# Designing a nanobody against a HEPN domain-containing protein

The target is a HEPN domain-containing protein: MFDKEEFERWIAQASDTLNSARQDYSTKSYNWCCFKAQQAAEYAVKGLLKGLGVSAYGHSIVKLLRDLEIYGLSIQTLTSCAKTLDRHYVPARYPDAFTEGSPFEFYDDKTALEALSCAEKICDFCIANRKKYE

The starting nanobody, numbered sequentially along its chain, is: QWQLVESGGGLVQAGGSLRLSCTASGFDISNFIPGWYRQTAGNEREWVAFIYRLIGNLYADSVKGRFTISRDNAKNTVYLQMNSLKPEDTAVYYCAAEDLYSPDNELYWGQGTPVTVSS

Predicted starting complex, target first:
Amino acid sequence: MFDKEEFERWIAQASDTLNSARQDYSTKSYNWCCFKAQQAAEYAVKGLLKGLGVSAYGHSIVKLLRDLEIYGLSIQTLTSCAKTLDRHYVPARYPDAFTEGSPFEFYDDKTALEALSCAEKICDFCIANRKKYE
Amino acid sequence: QWQLVESGGGLVQAGGSLRLSCTASGFDISNFIPGWYRQTAGNEREWVAFIYRLIGNLYADSVKGRFTISRDNAKNTVYLQMNSLKPEDTAVYYCAAEDLYSPDNELYWGQGTPVTVSS
Repeated sequence: MFDKEEFERWIAQASDTLNSARQDYSTKSYNWCCFKAQQAAEYAVKGLLKGLGVSAYGHSIVKLLRDLEIYGLSIQTLTSCAKTLDRHYVPARYPDAFTEGSPFEFYDDKTALEALSCAEKICDFCIANRKKYE
Repeated sequence: QWQLVESGGGLVQAGGSLRLSCTASGFDISNFIPGWYRQTAGNEREWVAFIYRLIGNLYADSVKGRFTISRDNAKNTVYLQMNSLKPEDTAVYYCAAEDLYSPDNELYWGQGTPVTVSS
């Protein structure tokens, strides 16, 4: 029933992406750290959905978590983190989000650390709920 | 009743070492992201180190290479090994734990343990 192999593929990608986000943090590439934090969480949620045999597309973590809720998973504790990460998907990469300057000028240590923490929480949630199907 | 209790602070000569301990009671630290913060007089608390499950250990630039954070889940304890101490490391050190399942990124704090590094 649960597709363990598909889940593992997506979690592996999420973990690798988190590692890359950590490297960006250490080199002070805070906008990229935030973008990759969003990507890691997106991959983890998609992995859980795909393990359940549910279609998973789009980039909004908020929307993807709502799809999980349909399957009886309580996602309320993740809503704040999901919103935080979704805010980074476009502005972390595109100057259009700012009246002047480039994204790297508007991201800082604190914002990036929060993004990493949020990504950790969402990825850990997906791994923990995988255990329900072992 | 949950609690975080720090120990191991004190007075030490520059170049010396200290090991701080933080023991959790009333809850399982393995379900949290533990870390250390420090506060110098007149300043905000600043983060020092965190242990993430997936990301791994993260250190502030000012302590990288000198401090090591670790945990012993069987003892419900988190450690901070502080080597090559400098007068600038003088602060009150706080153990903190972030609930992995908290909606607001809530941090739970210990009482703090003072560390003084004399020149």

All the structures and effects described here are computed predictions, and none has been checked by experiment.

Candidate 1. The edit I55F, in CDR2, lowers predicted affinity sharply. In the starting design, which serves as the template, I55 nestles against target L18, R22 and L116 while making backbone hydrogen bonds to target R22 and E120. With phenylalanine, the model finds no reliable binding position, suggesting that the rigid ring is too large for this niche. I55 stays.

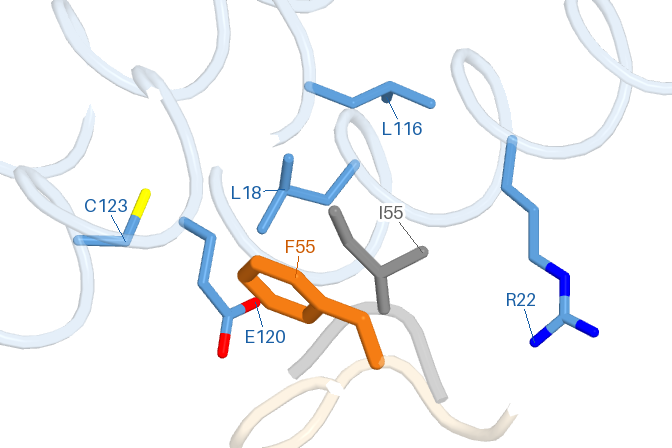
I55F overlaid on the template's pose near target L18, R22, L116 and E120, with the old side chain gray, the new one orange and target residues blue. Dashes in these pictures mark polar contacts in a single prediction; the description keeps to bonds found in a majority of the models.

Candidate 2. E98Q, in CDR3, is predicted to be beneficial. The glutamate forms a hydrogen bond to target S117 and a salt bridge with target K121, whereas the neutral glutamine only rests against K121. Gains elsewhere may outweigh these losses: binder I33 now meets target E120, binder Y52 hydrogen-bonds to S117, and binder D104 makes a backbone hydrogen bond to K121. This candidate becomes the template.

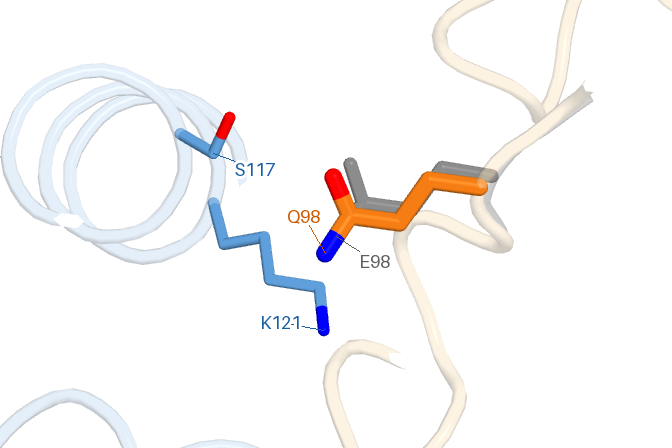
E98Q with target S117 and K121.

Candidate 3. With L54T in CDR2, the nanobody is far less likely to bind, by the model. The leucine lies among target L18, E120, C123, D124 and I127, and the threonine variant cannot be placed with confidence. A shorter, polar side chain probably fails to cover the nonpolar surface these residues present. The template keeps L54.

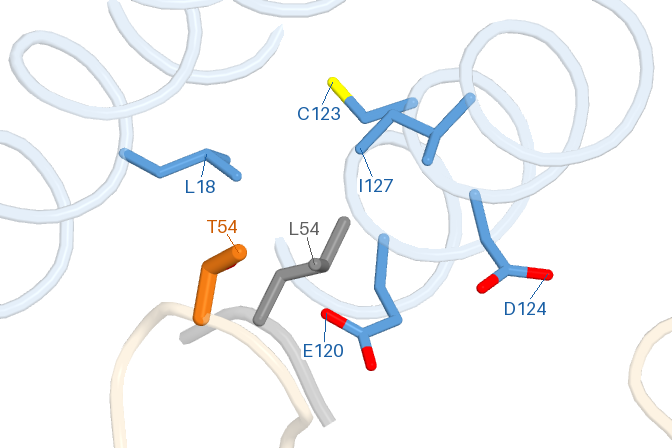
L54T overlaid on the template's pose, among target L18, E120, C123, D124 and I127.

Candidate 4. I33R/R53K raises predicted affinity greatly. In CDR1, I33 simply lies against target E120, but R33 forms a salt bridge with it, leans on target S117 and hydrogen-bonds to that serine's backbone. In CDR2, K53 preserves the arginine's salt bridge with target D124 and backbone hydrogen bond to E120, although binder I55 and D104 lose backbone bonds to target E120 and K121, respectively. Positive charge plausibly suits this acidic patch, but this comparison cannot divide the credit. Both edits enter the template.

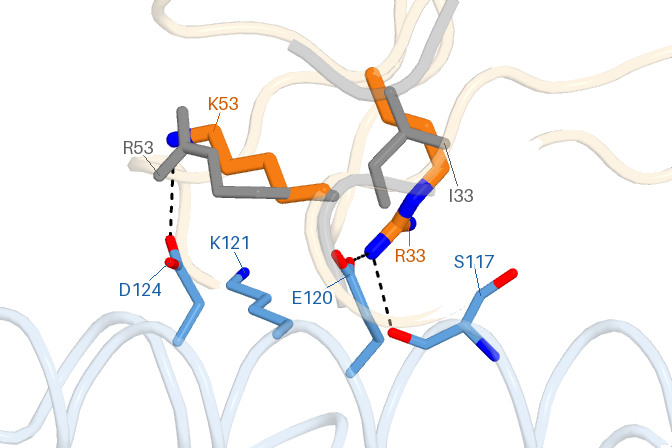
I33R/R53K beside target S117, E120, K121 and D124.

Candidate 5. Predicted binding is much weaker for F50V/K53N/L54R/L58F, all in CDR2. In the template, F50 covers target L113, K53 pairs with target D124, L54 sits by target L18 and I127, and L58 lies along target R22 and Y25. No convincing complex emerges for the variant. Putting a charge in the nonpolar site of L54 is one possible cause, though any of the edits may contribute, and none is kept.

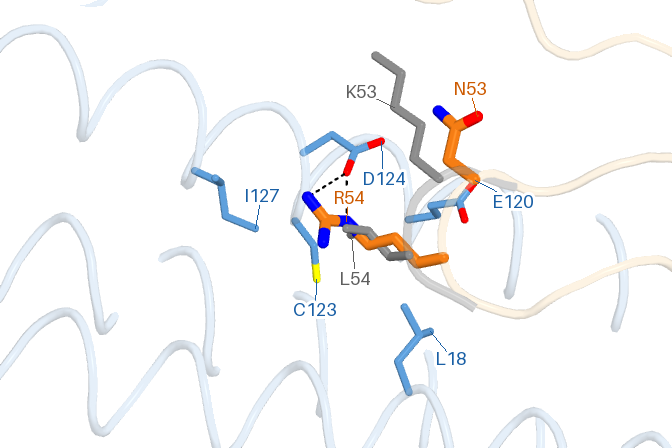
The L54R and K53N edits near target L18, E120, C123, D124 and I127.

Candidate 6. R33L/Y52H/L58Y/N105E is predicted to be strongly deleterious. The new contacts are unknown because the binding position is uncertain. Leucine cannot reproduce the salt bridge from R33 to target E120, histidine may not reach target S117 as Y52 does, and tyrosine adds bulk beside target R22 and Y25. The hydrogen bond from N105 to target K121 is also at risk. The template is unchanged.

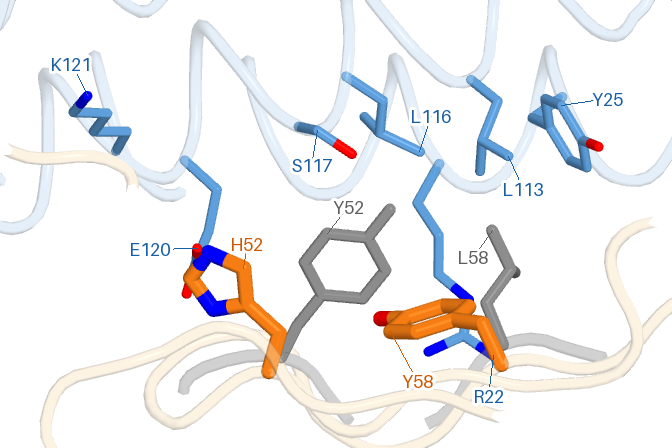
The L58Y and Y52H edits overlaid on the template's pose, with target R22, Y25, S117 and E120.

Candidate 7. Predicted affinity falls steeply with K53R/Q98D. R53 retains the lysine's contacts, and D98 forms a salt bridge with target K121 where Q98 only grazes target S117. However, binder L54 loses its packing against target C123, D124 and I127. Loosening that leucine may cost more than the new charge pair returns, and the edits are dropped.

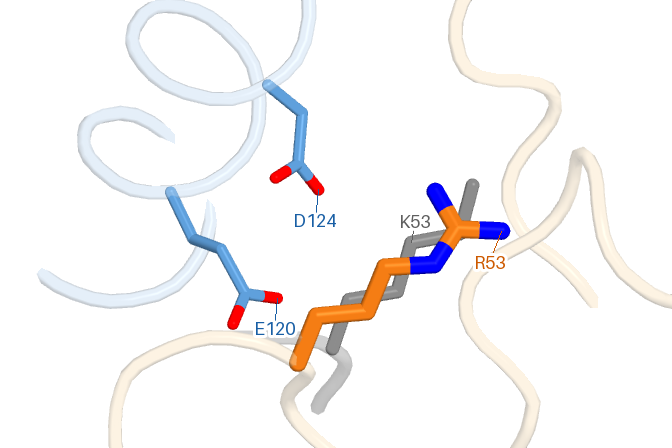
The K53R edit with target E120 and D124.

Candidate 8. For K53R/D99A, predicted affinity is much lower. Here R53 keeps the backbone hydrogen bond to target E120 but lacks the salt bridge with target D124. Position 99, in CDR3, only brushes target K121 as either aspartate or alanine. The missing charge pair may contribute to the decline, and neither edit is adopted.

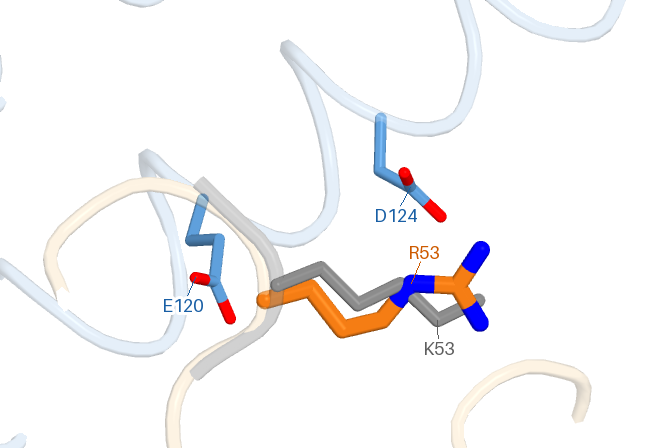
The K53R edit beside target E120 and D124.

Candidate 9. K53R/N57A makes binding far less likely, by the model. R53 has the same partners as K53, but in CDR2 the backbone hydrogen bond from N57 to target R22 gives way to a marginal contact from A57. Alanine has the same backbone groups, so the loss presumably reflects a small shift of the loop. The template stands.

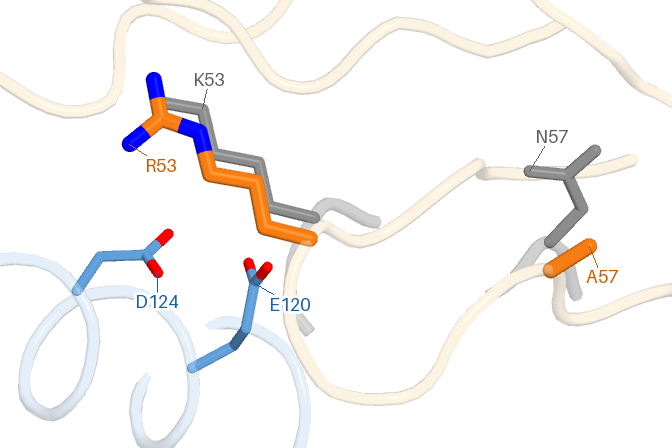
K53R/N57A, shown with target E120 and D124.

Candidate 10. L58W/D104E weakens predicted binding markedly. L58 rests on target R22 and Y25, while D104, in CDR3, has no lasting contact with the target. The model cannot settle on a placement for the variant. Crowding by the large tryptophan ring is a reasonable guess, although the effects of the edits are not separated. Both are discarded.

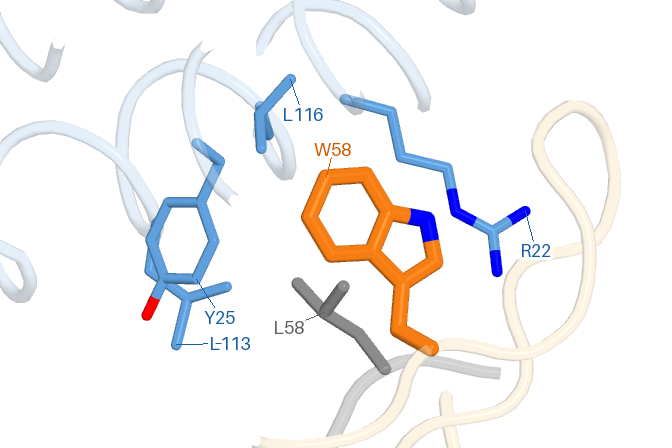
The L58W edit near target R22, Y25, L113 and L116.

Candidate 11. K53R alone is predicted to be deleterious. Both residues form a salt bridge with target D124 and a backbone hydrogen bond to target E120, so the contacts do not explain the preference for lysine. The decline is smaller than in candidates 7 to 9, suggesting that Q98D, D99A and N57A each add a cost in those pairings. K53 is retained.

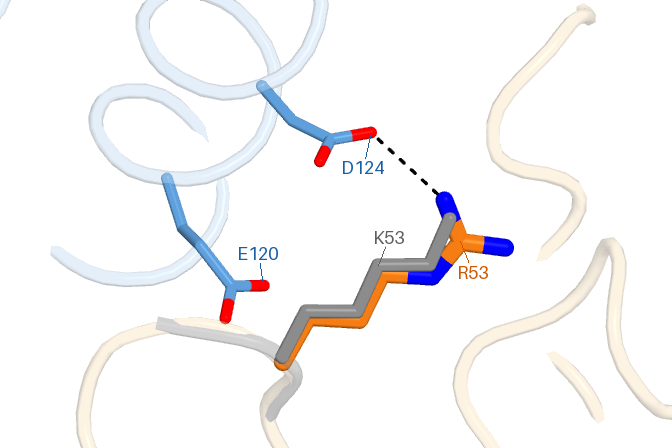
K53R next to target E120 and D124.

Candidate 12. With R33I, predicted affinity falls a long way. Isoleucine still touches target S117 and E120, but it cannot supply the arginine's hydrogen bond to the S117 backbone or its salt bridge with E120. Hydrogen bonds appear from binder I55, Y101 and D104 to target E120, D124 and K121, respectively, yet apparently do not compensate in this template. R33 stays.

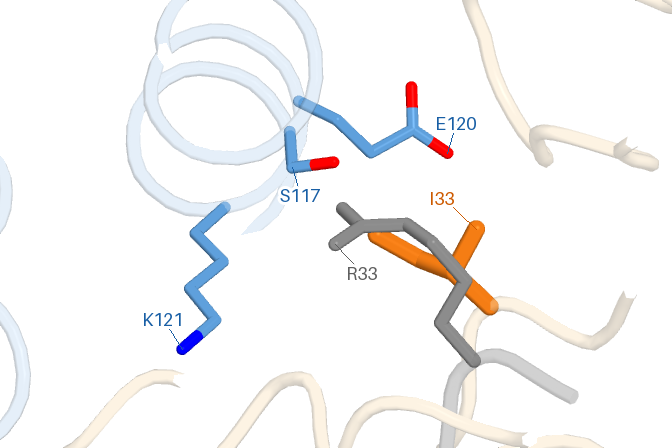
R33I with target S117, E120 and K121.

Candidate 13. The CDR3 edits Y101S/S102Q/P103M/N105Q give much lower predicted affinity. Position 101 still skims target T77, position 102 keeps its backbone hydrogen bond to target K121, and M103 sits more closely against target Q76 than the proline does. Q105 loses the hydrogen bond that N105 makes to K121, while binder L100 gains a backbone bond to that lysine. These mixed changes offer no clear explanation, though removing proline may loosen the loop. None of the edits is carried forward.

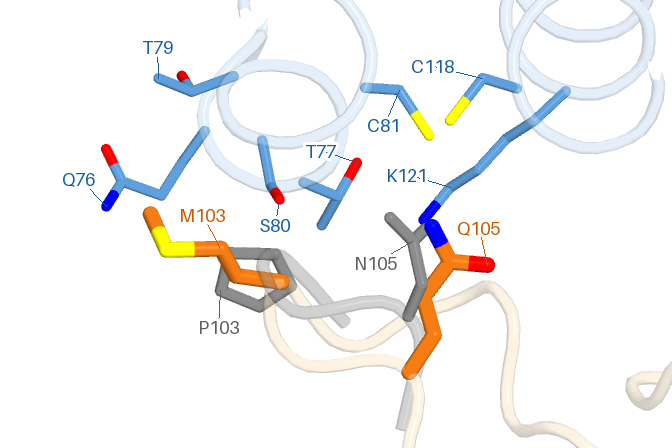
The N105Q and P103M edits near target Q76, T77, S80, C81 and K121.

Candidate 14. Q98H is predicted to be highly deleterious. The glutamine has only a glancing contact with target S117, and the histidine has no persistent contact at all. The larger change is at binder R33, which loses its hold on target S117 and E120. The ring may therefore act indirectly, by displacing the arginine. The template keeps Q98.

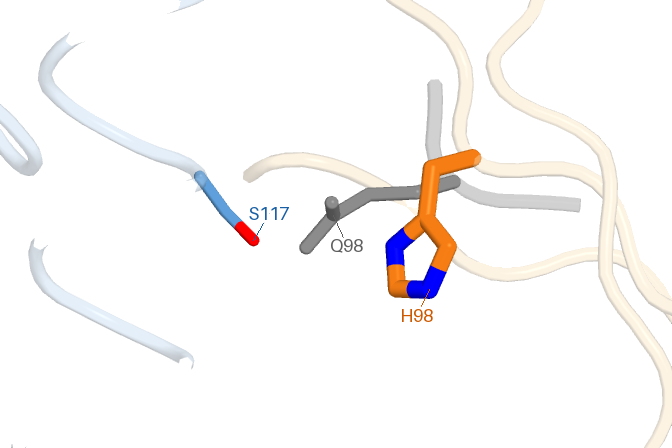
Q98H beside target S117.

Candidate 15. By the model, F50V/Y52T is much less likely to bind. The template's aromatic rings cover a stretch of target helix, with F50 against L113 and Y52 against S117 and E120. The variant has no dependable binding position. The small replacements probably leave gaps, and threonine may be too short to take over the tyrosine's hydrogen bond to S117. Both rings are retained.

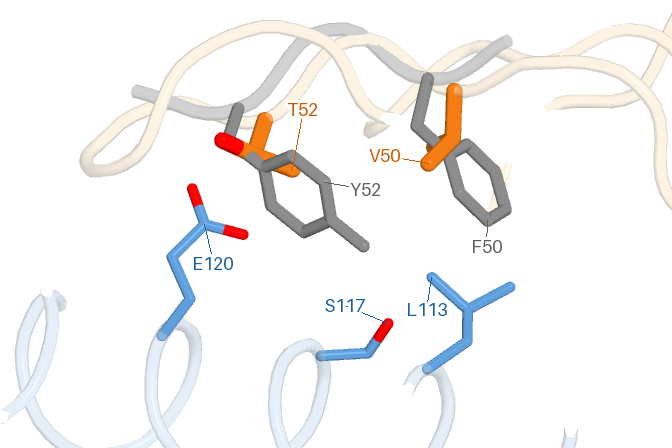
F50V/Y52T with target L113, S117 and E120.

Candidate 16. L100D, in CDR3, leaves predicted binding far weaker. The leucine lightly touches target K121, and the aspartate makes similarly faint contact with target T77 and K121. Binder I55 gains packing and a backbone hydrogen bond at target E120, but binder R33 loses both its packing and its hydrogen bond at target S117. The added negative charge may pull that arginine out of position. The edit is set aside.

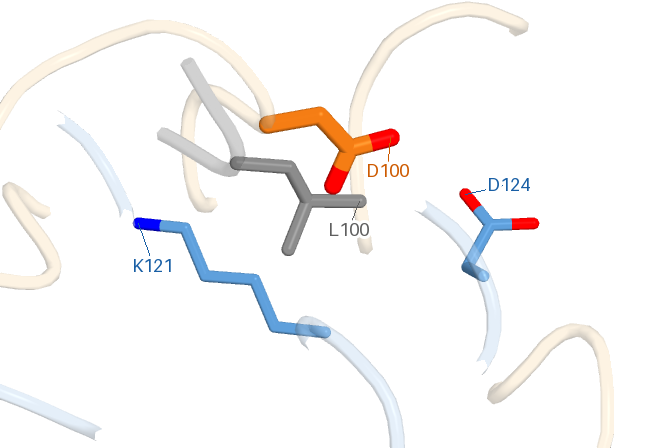
L100D near target K121 and D124.

Candidate 17. Predicted affinity is far lower with Y52R/Y101F. Y52 lies against target S117 and E120 and hydrogen-bonds to the serine, whereas Y101 scarcely reaches target T77. The variant yields no trustworthy complex. As in candidates 6 and 15, losing the tyrosine at position 52 may be responsible, but accompanying edits prevent a firm assignment. The template is unchanged.

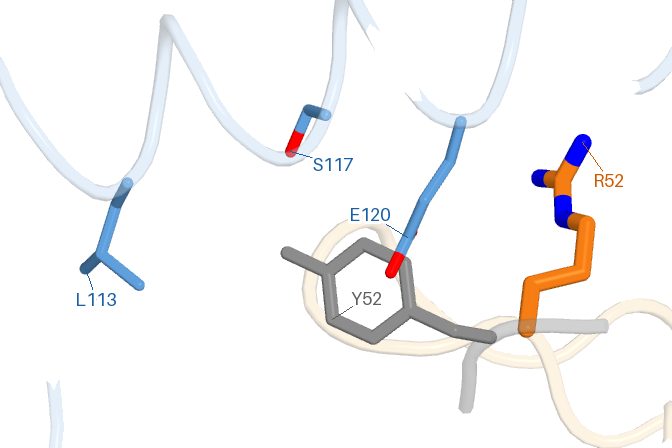
The Y52R edit beside target L113, S117 and E120.

Candidate 18. With R33I/N57A/Q98D/D99A, predicted affinity rises. I33 gives up the arginine's polar bonds and lies against target S117, E120 and K121, while D98 replaces a faint contact at S117 with a salt bridge to K121. A57 keeps the backbone hydrogen bond to target R22, and position 99 remains at the fringe of K121. Binder Y101 now hydrogen-bonds to target D124 and rests on target F125, and binder I55 regains its backbone bond to E120. Against this, binder L58 no longer leans on R22, and binder S102 loses its backbone bond to K121. Each edit has appeared in a candidate with much weaker predicted binding, so the benefit seems to depend on context. Perhaps removing R33 and D99 together lets D98 engage K121 without competing charges nearby. This candidate becomes the template.

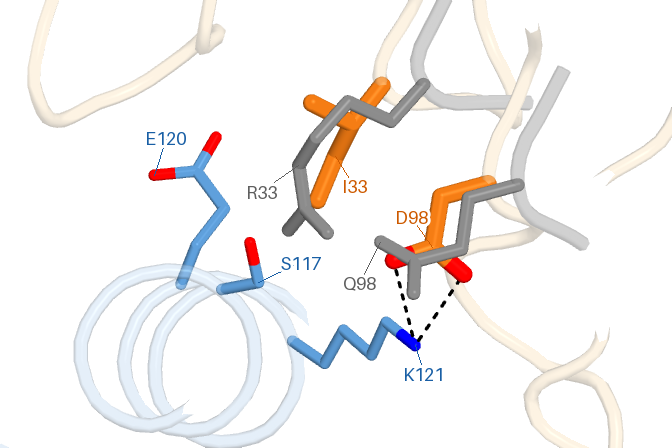
The R33I and Q98D edits with target S117, E120 and K121.

The best design overall is candidate 18. It differs from the start by R53K/N57A/E98D/D99A, has a confidently modelled interface and has much higher predicted affinity than the starting nanobody.

Its sequence is: QWQLVESGGGLVQAGGSLRLSCTASGFDISNFIPGWYRQTAGNEREWVAFIYKLIGALYADSVKGRFTISRDNAKNTVYLQMNSLKPEDTAVYYCAADALYSPDNELYWGQGTPVTVSS

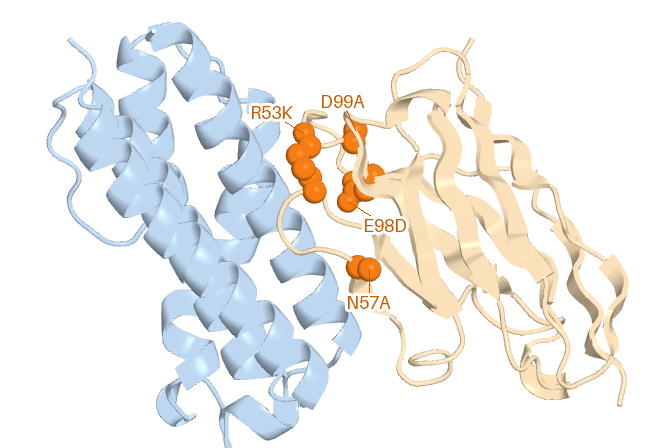
The whole final complex, with the target pale blue, the binder pale orange and the side chains that differ from the start as orange spheres.

Against this target, the predictions favor a CDR2 that fits closely onto the helical surface. Binder L54 and I55 supply aliphatic side chains around target L18, L116 and I127, and threonine at 54 or phenylalanine at 55 is enough to weaken predicted binding severely. The favored designs also keep aromatic F50 on target L113, Y52 on target S117 and E120, and L58 on target Y25, although these positions are varied only alongside others. At binder position 53, lysine is preferred to arginine opposite target D124. In the framework, W47 meets target Y25 and L113 and D61 pairs with target K28, but no alternatives are tested.

Around target E120 and K121, the predictions favor choosing binder residues as a set. R33 works with neutral Q98, while I33 with D98, accompanied by A57 and A99, does better still. In that arrangement, binder L100 and N105 also engage K121, and binder Y101 reaches target D124 and F125. The changes to avoid, by the model, are shrinking the CDR2 aromatics, altering the size or polarity of its aliphatic contacts and, with R33 present, placing histidine at 98 or aspartate at 100.